Designing a nanobody against a DUF7683 domain-containing protein

The target was a DUF7683 domain-containing protein from Cytophagales, possibly a single domain of it: MNIHPFSEVERYIRFFEKERDQFMTGEILLESVQLVDLLKLIPEEEYKDDFLLFNCYELNEKRLEFLAKLLNKEIPYDLRKYKYYLEANSK

The starting nanobody, numbered sequentially rather than by an antibody scheme, was: EVQLVESGGGLVQTGGSLRLSCTASGSISSLVNVGWYRQVPGTQYELVAGILISGRISYEDSVKGRFTISRDNAKNTLYLQMNSLKPEDTGMYYCAGISNDNRYGSWGQGTQVTVSS

Modelled complex:
């Protein structure tokens, strides 16, 4: 995918049922989260050449709690039922 | 907000050299995961070289040994020294980085590099 270098990119928590992962169940916009804080979430050995975190990254319980704190709100999640991802889209 | 301006592109023969510069309006030392990207029109953007938040340097495999990234904080400038240029290095080169005050990242407008056979 070509991403224009001046395009704004929004970031989301997106989640999918573990047993039916063909449809996104929902998403939460990360509107107040700074990109530098996301670098604390995803270690460089995982993101490698994705310096701006455009790829999709799975979120475990620790990562979800970190994001909830950054958003200053409660994020109800159920890791037995859903998989959660940090994702980016061009605006 | 940090603004980035690239320069140093141009037309060069296969085997030639170019040095790209990226000057920041603020402090270049405040940017993390700063690097150079390139695009041939109609293709995906490709990370060429970068300096990670840890300070480690990363190069795309096809440029290893030919390109050298460096940063001069006193001059507020990021450099890309490109040696042994090949036609496949042709593209628009962008400087980009992450700052504390920009949740989208900072990008320059790019500088064209054209390598003739």
């Amino acid at each position: 995918m070509n991403i224009h270098p001046f395009s704004e990119v929004e970031r989301y928590i997106r989640f999918f049922e573990k047993e039916r992962d063909q449809f996104m169940t929902g998403e939460i916009l990360l509107e107040s989260v700074q990109l530098v804080d996301l670098l604390k979430l995803i270690p460089e050995e995982e993101y490698k050449d994705d310096f701006l975190l455009f790829n999709c990254y799975e979120l475990n319980e620790k990562r979800l709690e970190f994001l909830a704190k950054l958003l200053n709100k409660e994020i109800p999640y159920d890791l037995r039922k859903y998989k959660y991802y940090l994702e980016a889209n061009s605006k | 907000e940090v603004q980035l301006v690239e320069s140093g592109g141009g037309l060069v023969q296969t085997g030639g050299s170019l040095r790209l510069s990226c000057t920041a309006s603020g402090s270049i030392s405040s940017l993390v995961n700063v690097g150079w990207y390139r695009q041939v029109p109609g293709t995906q953007y490709e990370l060429v070289a970068g300096i990670l938040i840890s300070g480690r340097i990363s190069y795309e495999d096809s440029v290893k040994g030919r390109f050298t990234i460096s940063r001069d904080n006193a001059k507020n400038t990021l450099y890309l020294q490109m040696n042994s240029l090949k036609p496949e290095d042709t593209g628009m080169y962008y400087c980009a980085g992450i700052s504390n005050d920009n949740r989208y990242g900072s990008w320059g407008q790019g500088t064209q590099v054209t390598v003739s056979s």

However plausible, the structures and binding effects described here were computed, not measured.

The first variant changed the nanobody's leucine 52 to valine, serine 54 to isoleucine, serine 58 to glycine and asparagine 100 to phenylalanine. Predicted binding was much weaker, and the starting design remained the baseline. In CDR2, Leu52 had packed against target Glu44 and Phe51, while Ser54 and Ser58 had hydrogen-bonded to target Glu44 and Asp49, respectively. Asn100 had only grazed the target. No reliable complex emerged, but removing both hydroxyls probably deprived the two carboxylates of partners.

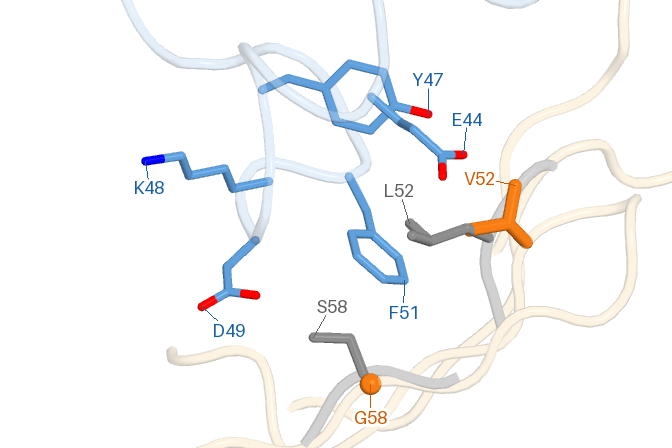
Leucine 52 to valine and serine 58 to glycine are laid onto the earlier pose, with old side chains gray, new ones orange, and target residues including Glu44, Asp49 and Phe51 blue. Throughout, dashed lines are the polar contacts of just the one model drawn; the description keeps to bonds found in a majority of the models.

Changing serine 58 to histidine and aspartate 101 to glycine was predicted to be beneficial. His58 gave up the hydrogen bond to target Asp49 and instead packed against Asp49 and Phe51. In CDR3, Asp101 had scarcely reached target Gln34, whereas Gly101 hydrogen-bonded to it through its backbone, perhaps helped by glycine's flexibility. Binder Leu52 also gained contact with target Tyr47, while binder Tyr104 lost its packing on target Glu8. Both changes entered the baseline.

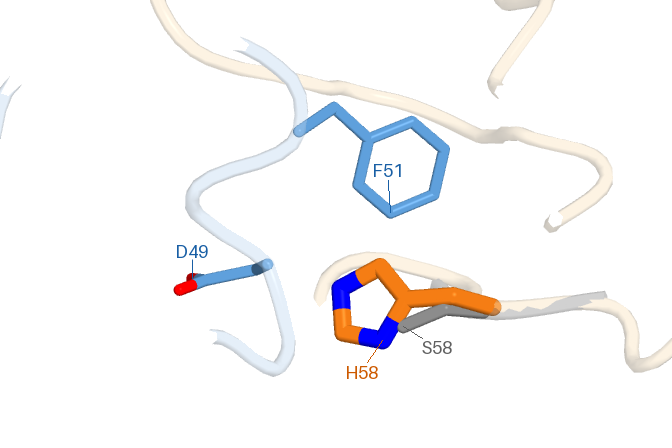
Serine 58 to histidine is shown with target Asp49 and Phe51.

Next came asparagine 33 to leucine with serine 106 to tryptophan. The predicted effect was strongly negative, and neither was kept. Asn33, in CDR1, had rested on target Phe51 and hydrogen-bonded to its backbone and to target Tyr47. Ser106 had only brushed target Phe6. The variant could not be placed with confidence; leucine's side chain cannot form hydrogen bonds, but the bulky tryptophan may also have interfered.

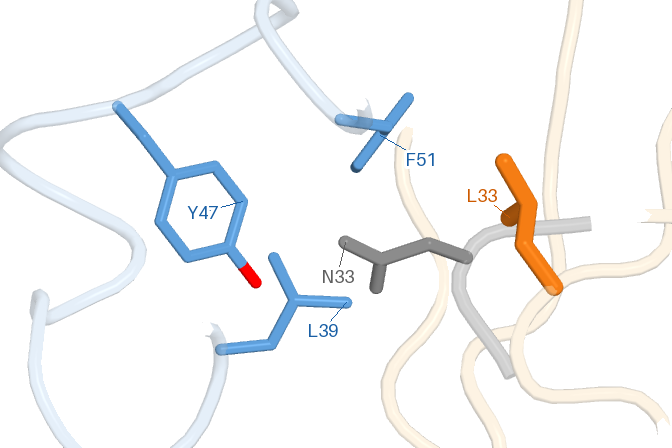
Asparagine 33 to leucine is shown with target Leu39, Tyr47 and Phe51.

A CDR3 variant combined glycine 97 to serine, glycine 101 to serine, tyrosine 104 to serine and glycine 105 to arginine. It was predicted to be very damaging and was dropped. Tyr104 had packed on target Val9 and hydrogen-bonded to Glu10, and Gly101 had bonded to target Gln34. Losing the ring and replacing three glycines may have reshaped the loop, though there was no dependable structure to show it.

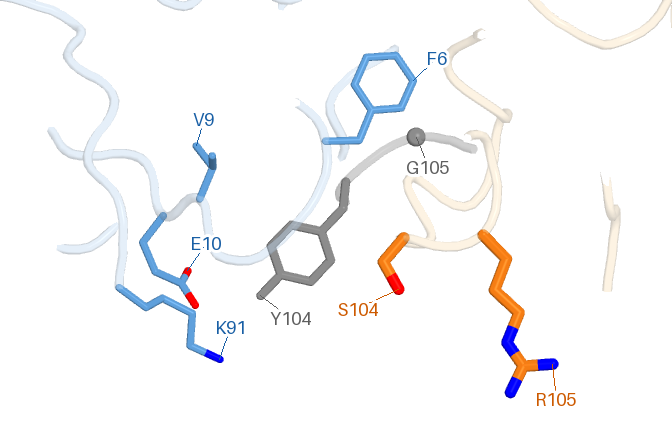
Tyrosine 104 to serine and glycine 105 to arginine are laid onto the earlier pose beside target Phe6, Val9, Glu10 and Lys91.

With asparagine 33 to arginine and serine 106 to arginine, predicted binding was far weaker, and the baseline stood. The binding mode was uncertain. Arginine can donate hydrogen bonds, but it was probably too long to reproduce those of Asn33 with target Tyr47 and Phe51. The other arginine added bulk and charge near target Phe6.

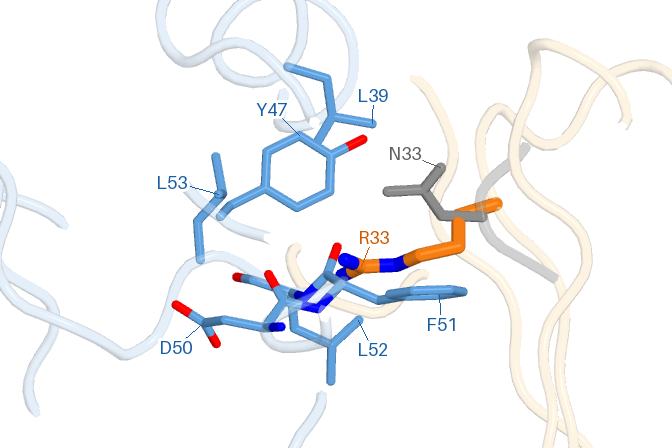
Asparagine 33 to arginine is laid onto the earlier pose among target residues including Tyr47, Asp50 and Phe51.

Asparagine 33 to proline, paired with asparagine 100 to aspartate, was predicted to be highly deleterious and was discarded. No convincing complex was obtained. Binder Asn100 had only skimmed target Gln34 and Val36, so suspicion fell mainly on the proline, which constrains the backbone and has no side-chain amide to offer target Tyr47 and Phe51.

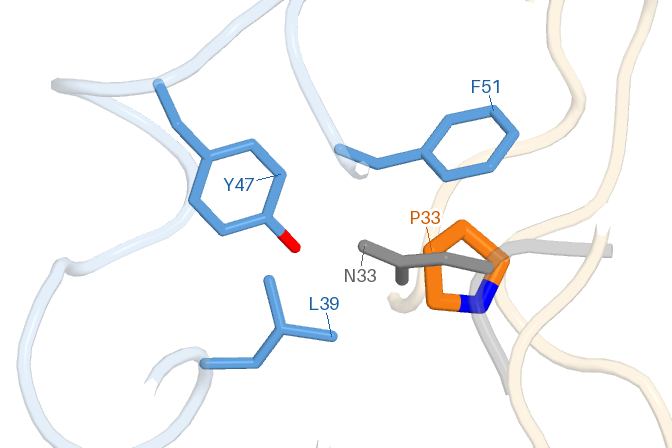
Asparagine 33 to proline is shown with target Leu39, Tyr47 and Phe51.

The next variant changed asparagine 102 to alanine and glycine 105 to alanine. Predicted binding was stronger, and it became the baseline. Asn102 had lain loosely by target Gln34 and Leu35, whereas Ala102 formed a backbone-to-backbone hydrogen bond with Leu35. Gly105 had hardly met the target, but Ala105 packed on target Leu52. That leucine also gained contact with framework Tyr37, while binder Tyr45 and Tyr104 packed on target His4 and Glu8, respectively. The small methyl side chains may have let CDR3 settle closer.

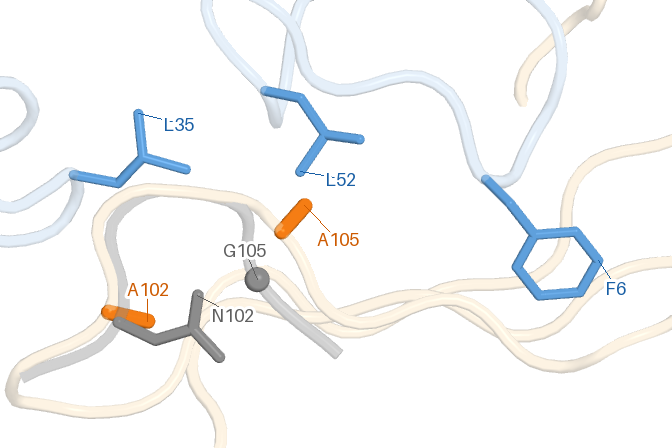
Asparagine 102 to alanine and glycine 105 to alanine are shown with target Phe6, Leu35 and Leu52.

Valine 34 to methionine, leucine 52 to aspartate, glycine 101 to asparagine and tyrosine 104 to lysine together had a large negative predicted effect, and the set was rejected. Binder Leu52 had packed on target Glu44, Tyr47 and Phe51, so aspartate would have put a charge beside an acid and two aromatic rings. Binder Tyr104's packing along target Glu8 to Glu10 and Gly101's bond to target Gln34 were also at risk. Without a trustworthy pose, these explanations remained conjecture.

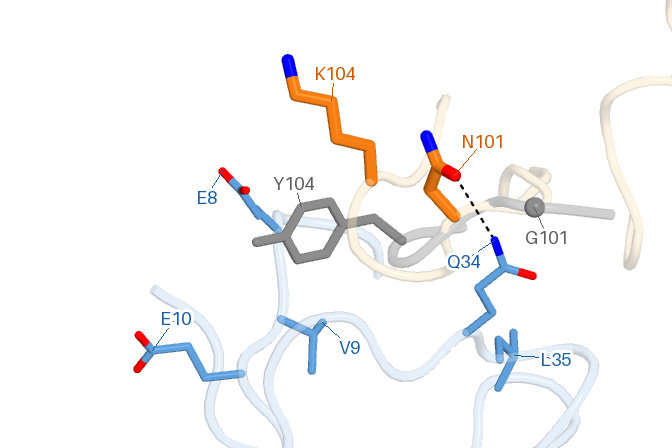
Tyrosine 104 to lysine and glycine 101 to asparagine are shown with target Glu8, Val9, Glu10, Gln34 and Leu35.

In CDR2, isoleucine 53 to threonine with serine 54 to glycine made predicted binding much weaker, leaving the baseline unchanged. Ile53 had been at the fringe of target Glu44 and Tyr47, while Ser54 had hydrogen-bonded to Glu44. The variant found no well-defined position, possibly because glycine removed that hydroxyl and loosened the loop.

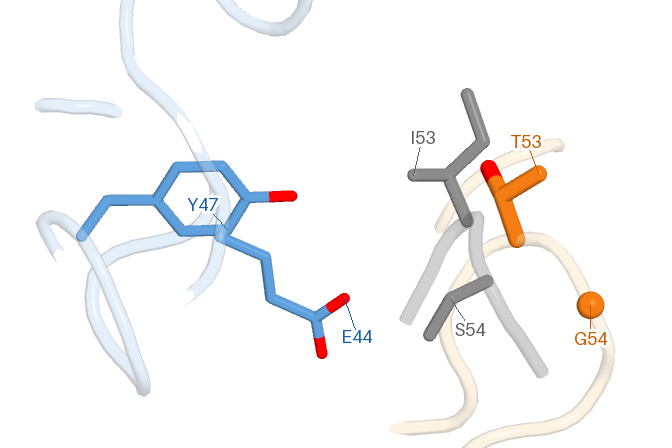
Isoleucine 53 to threonine and serine 54 to glycine are shown with target Glu44 and Tyr47.

Another variant combined valine 34 to methionine, isoleucine 53 to proline, arginine 103 to valine and tyrosine 104 to glutamine. It was predicted to be advantageous, and all four changes were carried forward. Arg103 had formed a salt bridge with target Glu10 and a hydrogen bond to the backbone of Glu31; Val103 packed on target Ser32 instead. Gln104 kept tyrosine's packing on target Glu8 and Val9 but exchanged the Glu10 contacts for a hydrogen bond to the Val9 backbone.

Binder Met34 and Pro53 stayed as peripheral as their predecessors. Nearby, binder Ser54 added a backbone hydrogen bond to target Glu44, while binder Arg56 lost its salt bridge to that residue. The new backbone bonds, and perhaps a stiffer CDR2, may have outweighed the lost salt bridges, although no single change could be credited.

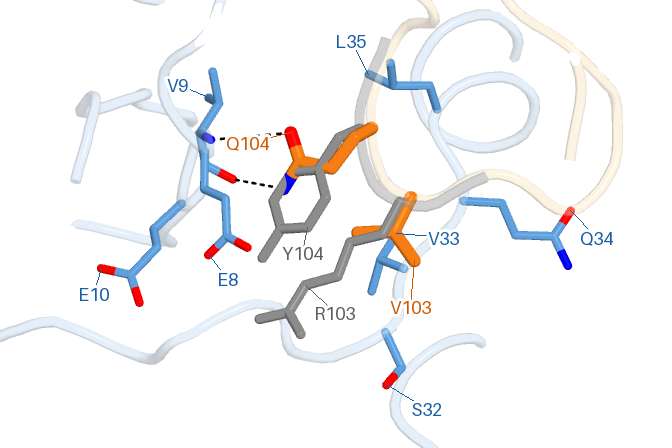
Tyrosine 104 to glutamine and arginine 103 to valine are shown with target residues including Glu8, Val9, Glu10 and Ser32.

On this baseline, asparagine 33 to leucine with asparagine 100 to aspartate was predicted to be very damaging and was not retained. Leu33 still packed on target Phe51 but lost the hydrogen bonds to Tyr47 and the Phe51 backbone. Asp100 remained marginal, and binder Val32 gained contact with target Val36. This suggested that packing alone could not replace the polar bonds at position 33.

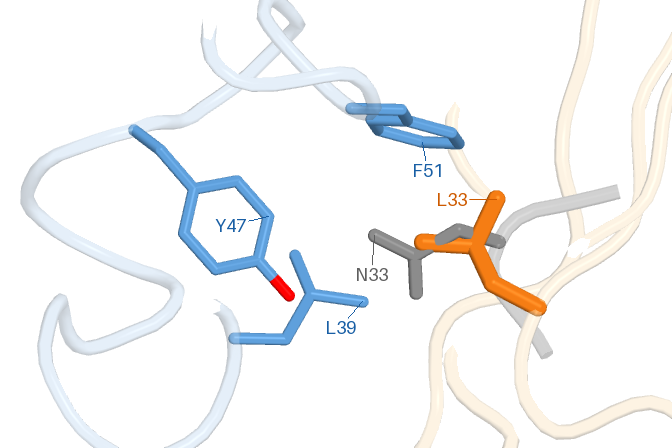
Asparagine 33 to leucine is shown beside target Leu39, Tyr47 and Phe51.

After proline 53 to leucine and isoleucine 98 to valine, predicted binding was weaker, so the baseline held. Leu53 made no lasting contact. In CDR3, Ile98 had packed on target Leu35 and Leu52; the shorter valine kept Leu35 but traded Leu52 for Val36 and Leu39. Binder Asn33 lost its bond to the target Phe51 backbone, Ser54 its backbone bond to target Glu44, and framework Tyr94 its packing on target Pro5. New contacts from binder Tyr37 to target Phe51 and binder His58 to target Lys48 apparently did not compensate.

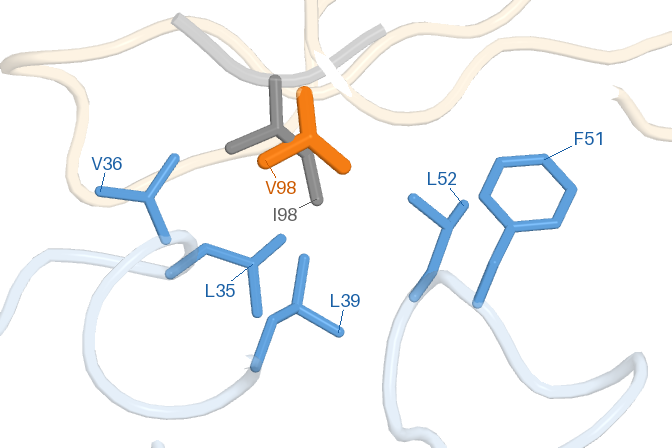
Isoleucine 98 to valine is shown with target Leu35, Val36, Leu39, Phe51 and Leu52.

For asparagine 33 to aspartate with glycine 50 to asparagine, the predicted effect was strongly negative, and both were set aside. The complex could not be modelled reliably. Aspartate matches asparagine in size but lacks its side-chain donor, which the target Phe51 backbone probably needed. A side chain at binder position 50, previously just within reach of Phe51, may also have crowded the site.

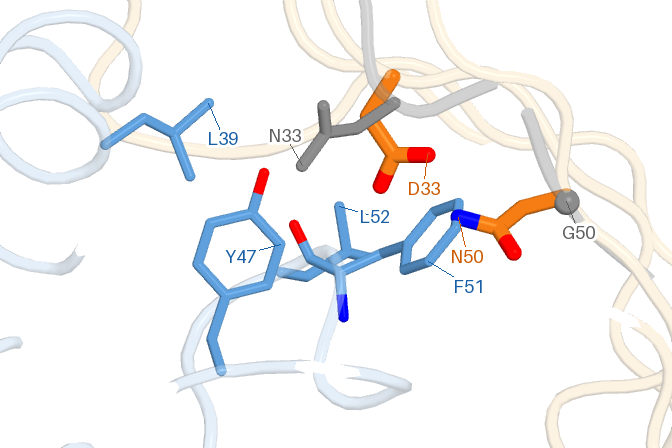
Asparagine 33 to aspartate and glycine 50 to asparagine are laid onto the earlier pose near target Leu39, Tyr47, Phe51 and Leu52.

Combining asparagine 33 to leucine with leucine 52 to aspartate gave far weaker predicted binding, and the variant was dropped. Leu33 again kept only its packing on target Phe51. Asp52 also touched Phe51, but lost leucine's packing on target Glu44 and Tyr47 and brought its negative charge close to Glu44. Repulsion could explain why binder Ser54 no longer bonded to that glutamate. Binder His58 also lost its packing on target Asp49.

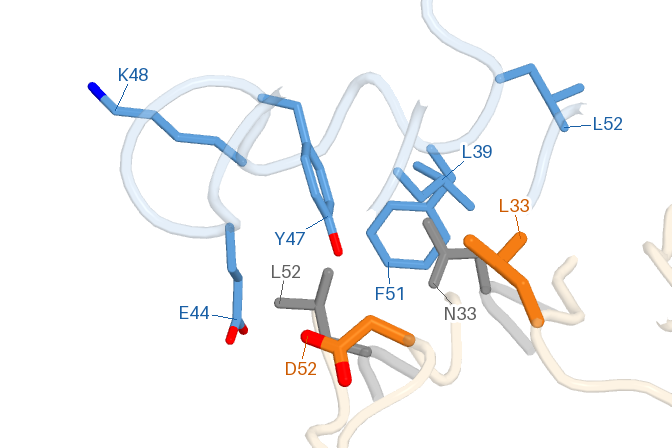
Leucine 52 to aspartate and asparagine 33 to leucine are shown with target residues including Glu44, Tyr47 and Phe51.

Within CDR3, isoleucine 98 to valine, serine 99 to alanine, alanine 102 to leucine and glutamine 104 to histidine were together predicted to be deleterious, and none was adopted. Val98 again shifted from target Leu52 to Val36 and Leu39, and binder Tyr94 again lost target Pro5. Ala99 stayed peripheral, and Leu102 preserved the backbone bond with target Leu35. His104 still packed on target Glu8 and Val9 but no longer bonded to the Val9 backbone. Positions 98 and 104 were therefore the likelier causes.

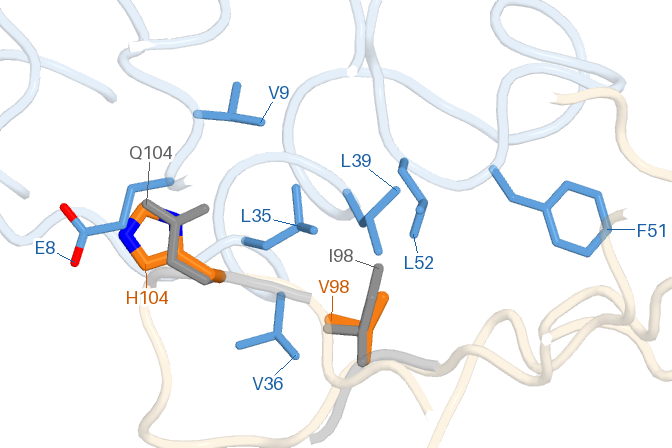
Isoleucine 98 to valine and glutamine 104 to histidine are shown with target residues including Glu8, Val9, Leu35 and Leu52.

Serine 54 to aspartate with glutamine 104 to phenylalanine left predicted binding much weaker, and the baseline was kept. Whereas Ser54 had hydrogen-bonded to target Glu44, Asp54 had no stable contact, plausibly because the two acids repelled each other. Phe104 packed on target Phe6 and Ser7 in place of Glu8 and Val9, giving up the bond to the Val9 backbone.

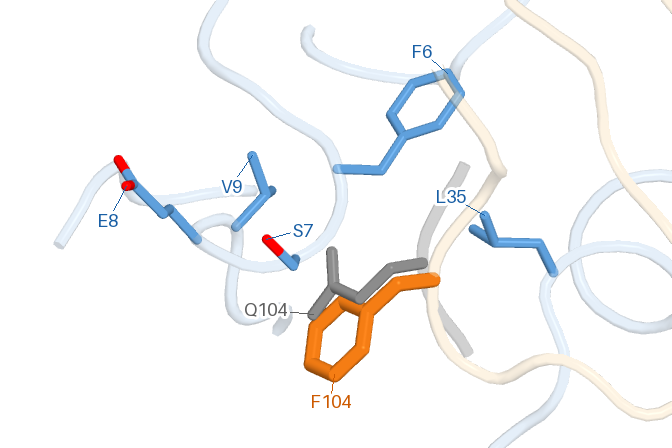
Glutamine 104 to phenylalanine is shown with target Phe6, Ser7, Glu8, Val9 and Leu35.

A CDR2 variant carried glycine 50 to proline, isoleucine 51 to leucine, leucine 52 to aspartate and serine 54 to phenylalanine. It was predicted to be severely damaging and was rejected. Gly50 and Ile51 had only bordered target Phe51, but binder Leu52 and Ser54 had both engaged target Glu44. No credible pose resulted. The added charge, the missing hydroxyl and backbone strain from proline could each have contributed.

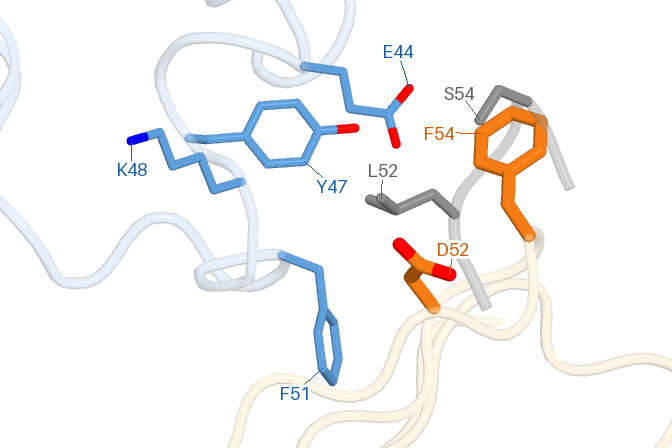
Leucine 52 to aspartate and serine 54 to phenylalanine are laid onto the earlier pose beside target Glu44, Tyr47, Lys48 and Phe51.

The best design differed from the start by Met34, Pro53, His58, Gly101, Ala102, Val103, Gln104 and Ala105. Its predicted binding was much stronger than the starting nanobody's, with moderate confidence in the modelled interface.

Its sequence was: EVQLVESGGGLVQTGGSLRLSCTASGSISSLVNMGWYRQVPGTQYELVAGILPSGRIHYEDSVKGRFTISRDNAKNTLYLQMNSLKPEDTGMYYCAGISNGAVQASWGQGTQVTVSS

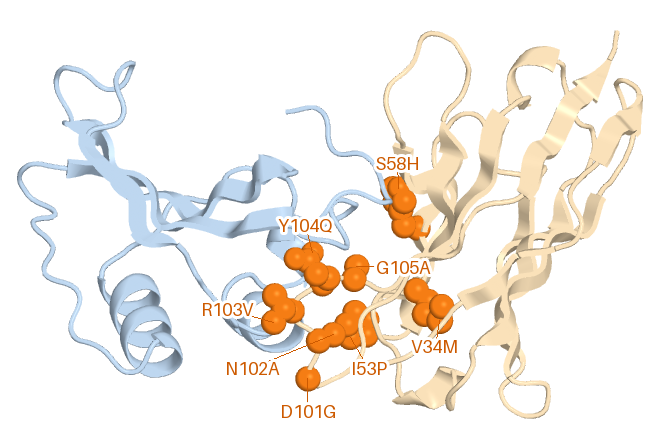
The whole final complex is shown with the target pale blue, the binder pale orange and the side chains that differ from the start as orange spheres.

Around target Glu44, Tyr47, Asp49 and Phe51, the predictions favored small, uncharged hydrogen-bonding side chains at binder positions 33 and 54, asparagine and serine, with packing from binder Leu47, Leu52 and His58. Every variant that replaced binder Asn33, Leu52 or Ser54 had much weaker predicted binding, although none of those changes was made alone.

In CDR3, they favored isoleucine at 98 spanning target Leu35 and Leu52, glycine and alanine at 101 and 102 with backbone bonds to target Gln34 and Leu35, valine at 103 against target Ser32, and glutamine at 104 reaching the target Val9 backbone. Binder Ala105 and the framework aromatics Tyr37, Tyr45, Tyr94 and Trp107 together covered target His4, Pro5 and Leu52. The starting salt bridges appeared dispensable. The predictions argued against acids facing target Glu44, against losing the hydrogen bonds from binder positions 33, 54 and 104, and, more tentatively, against shortening Ile98.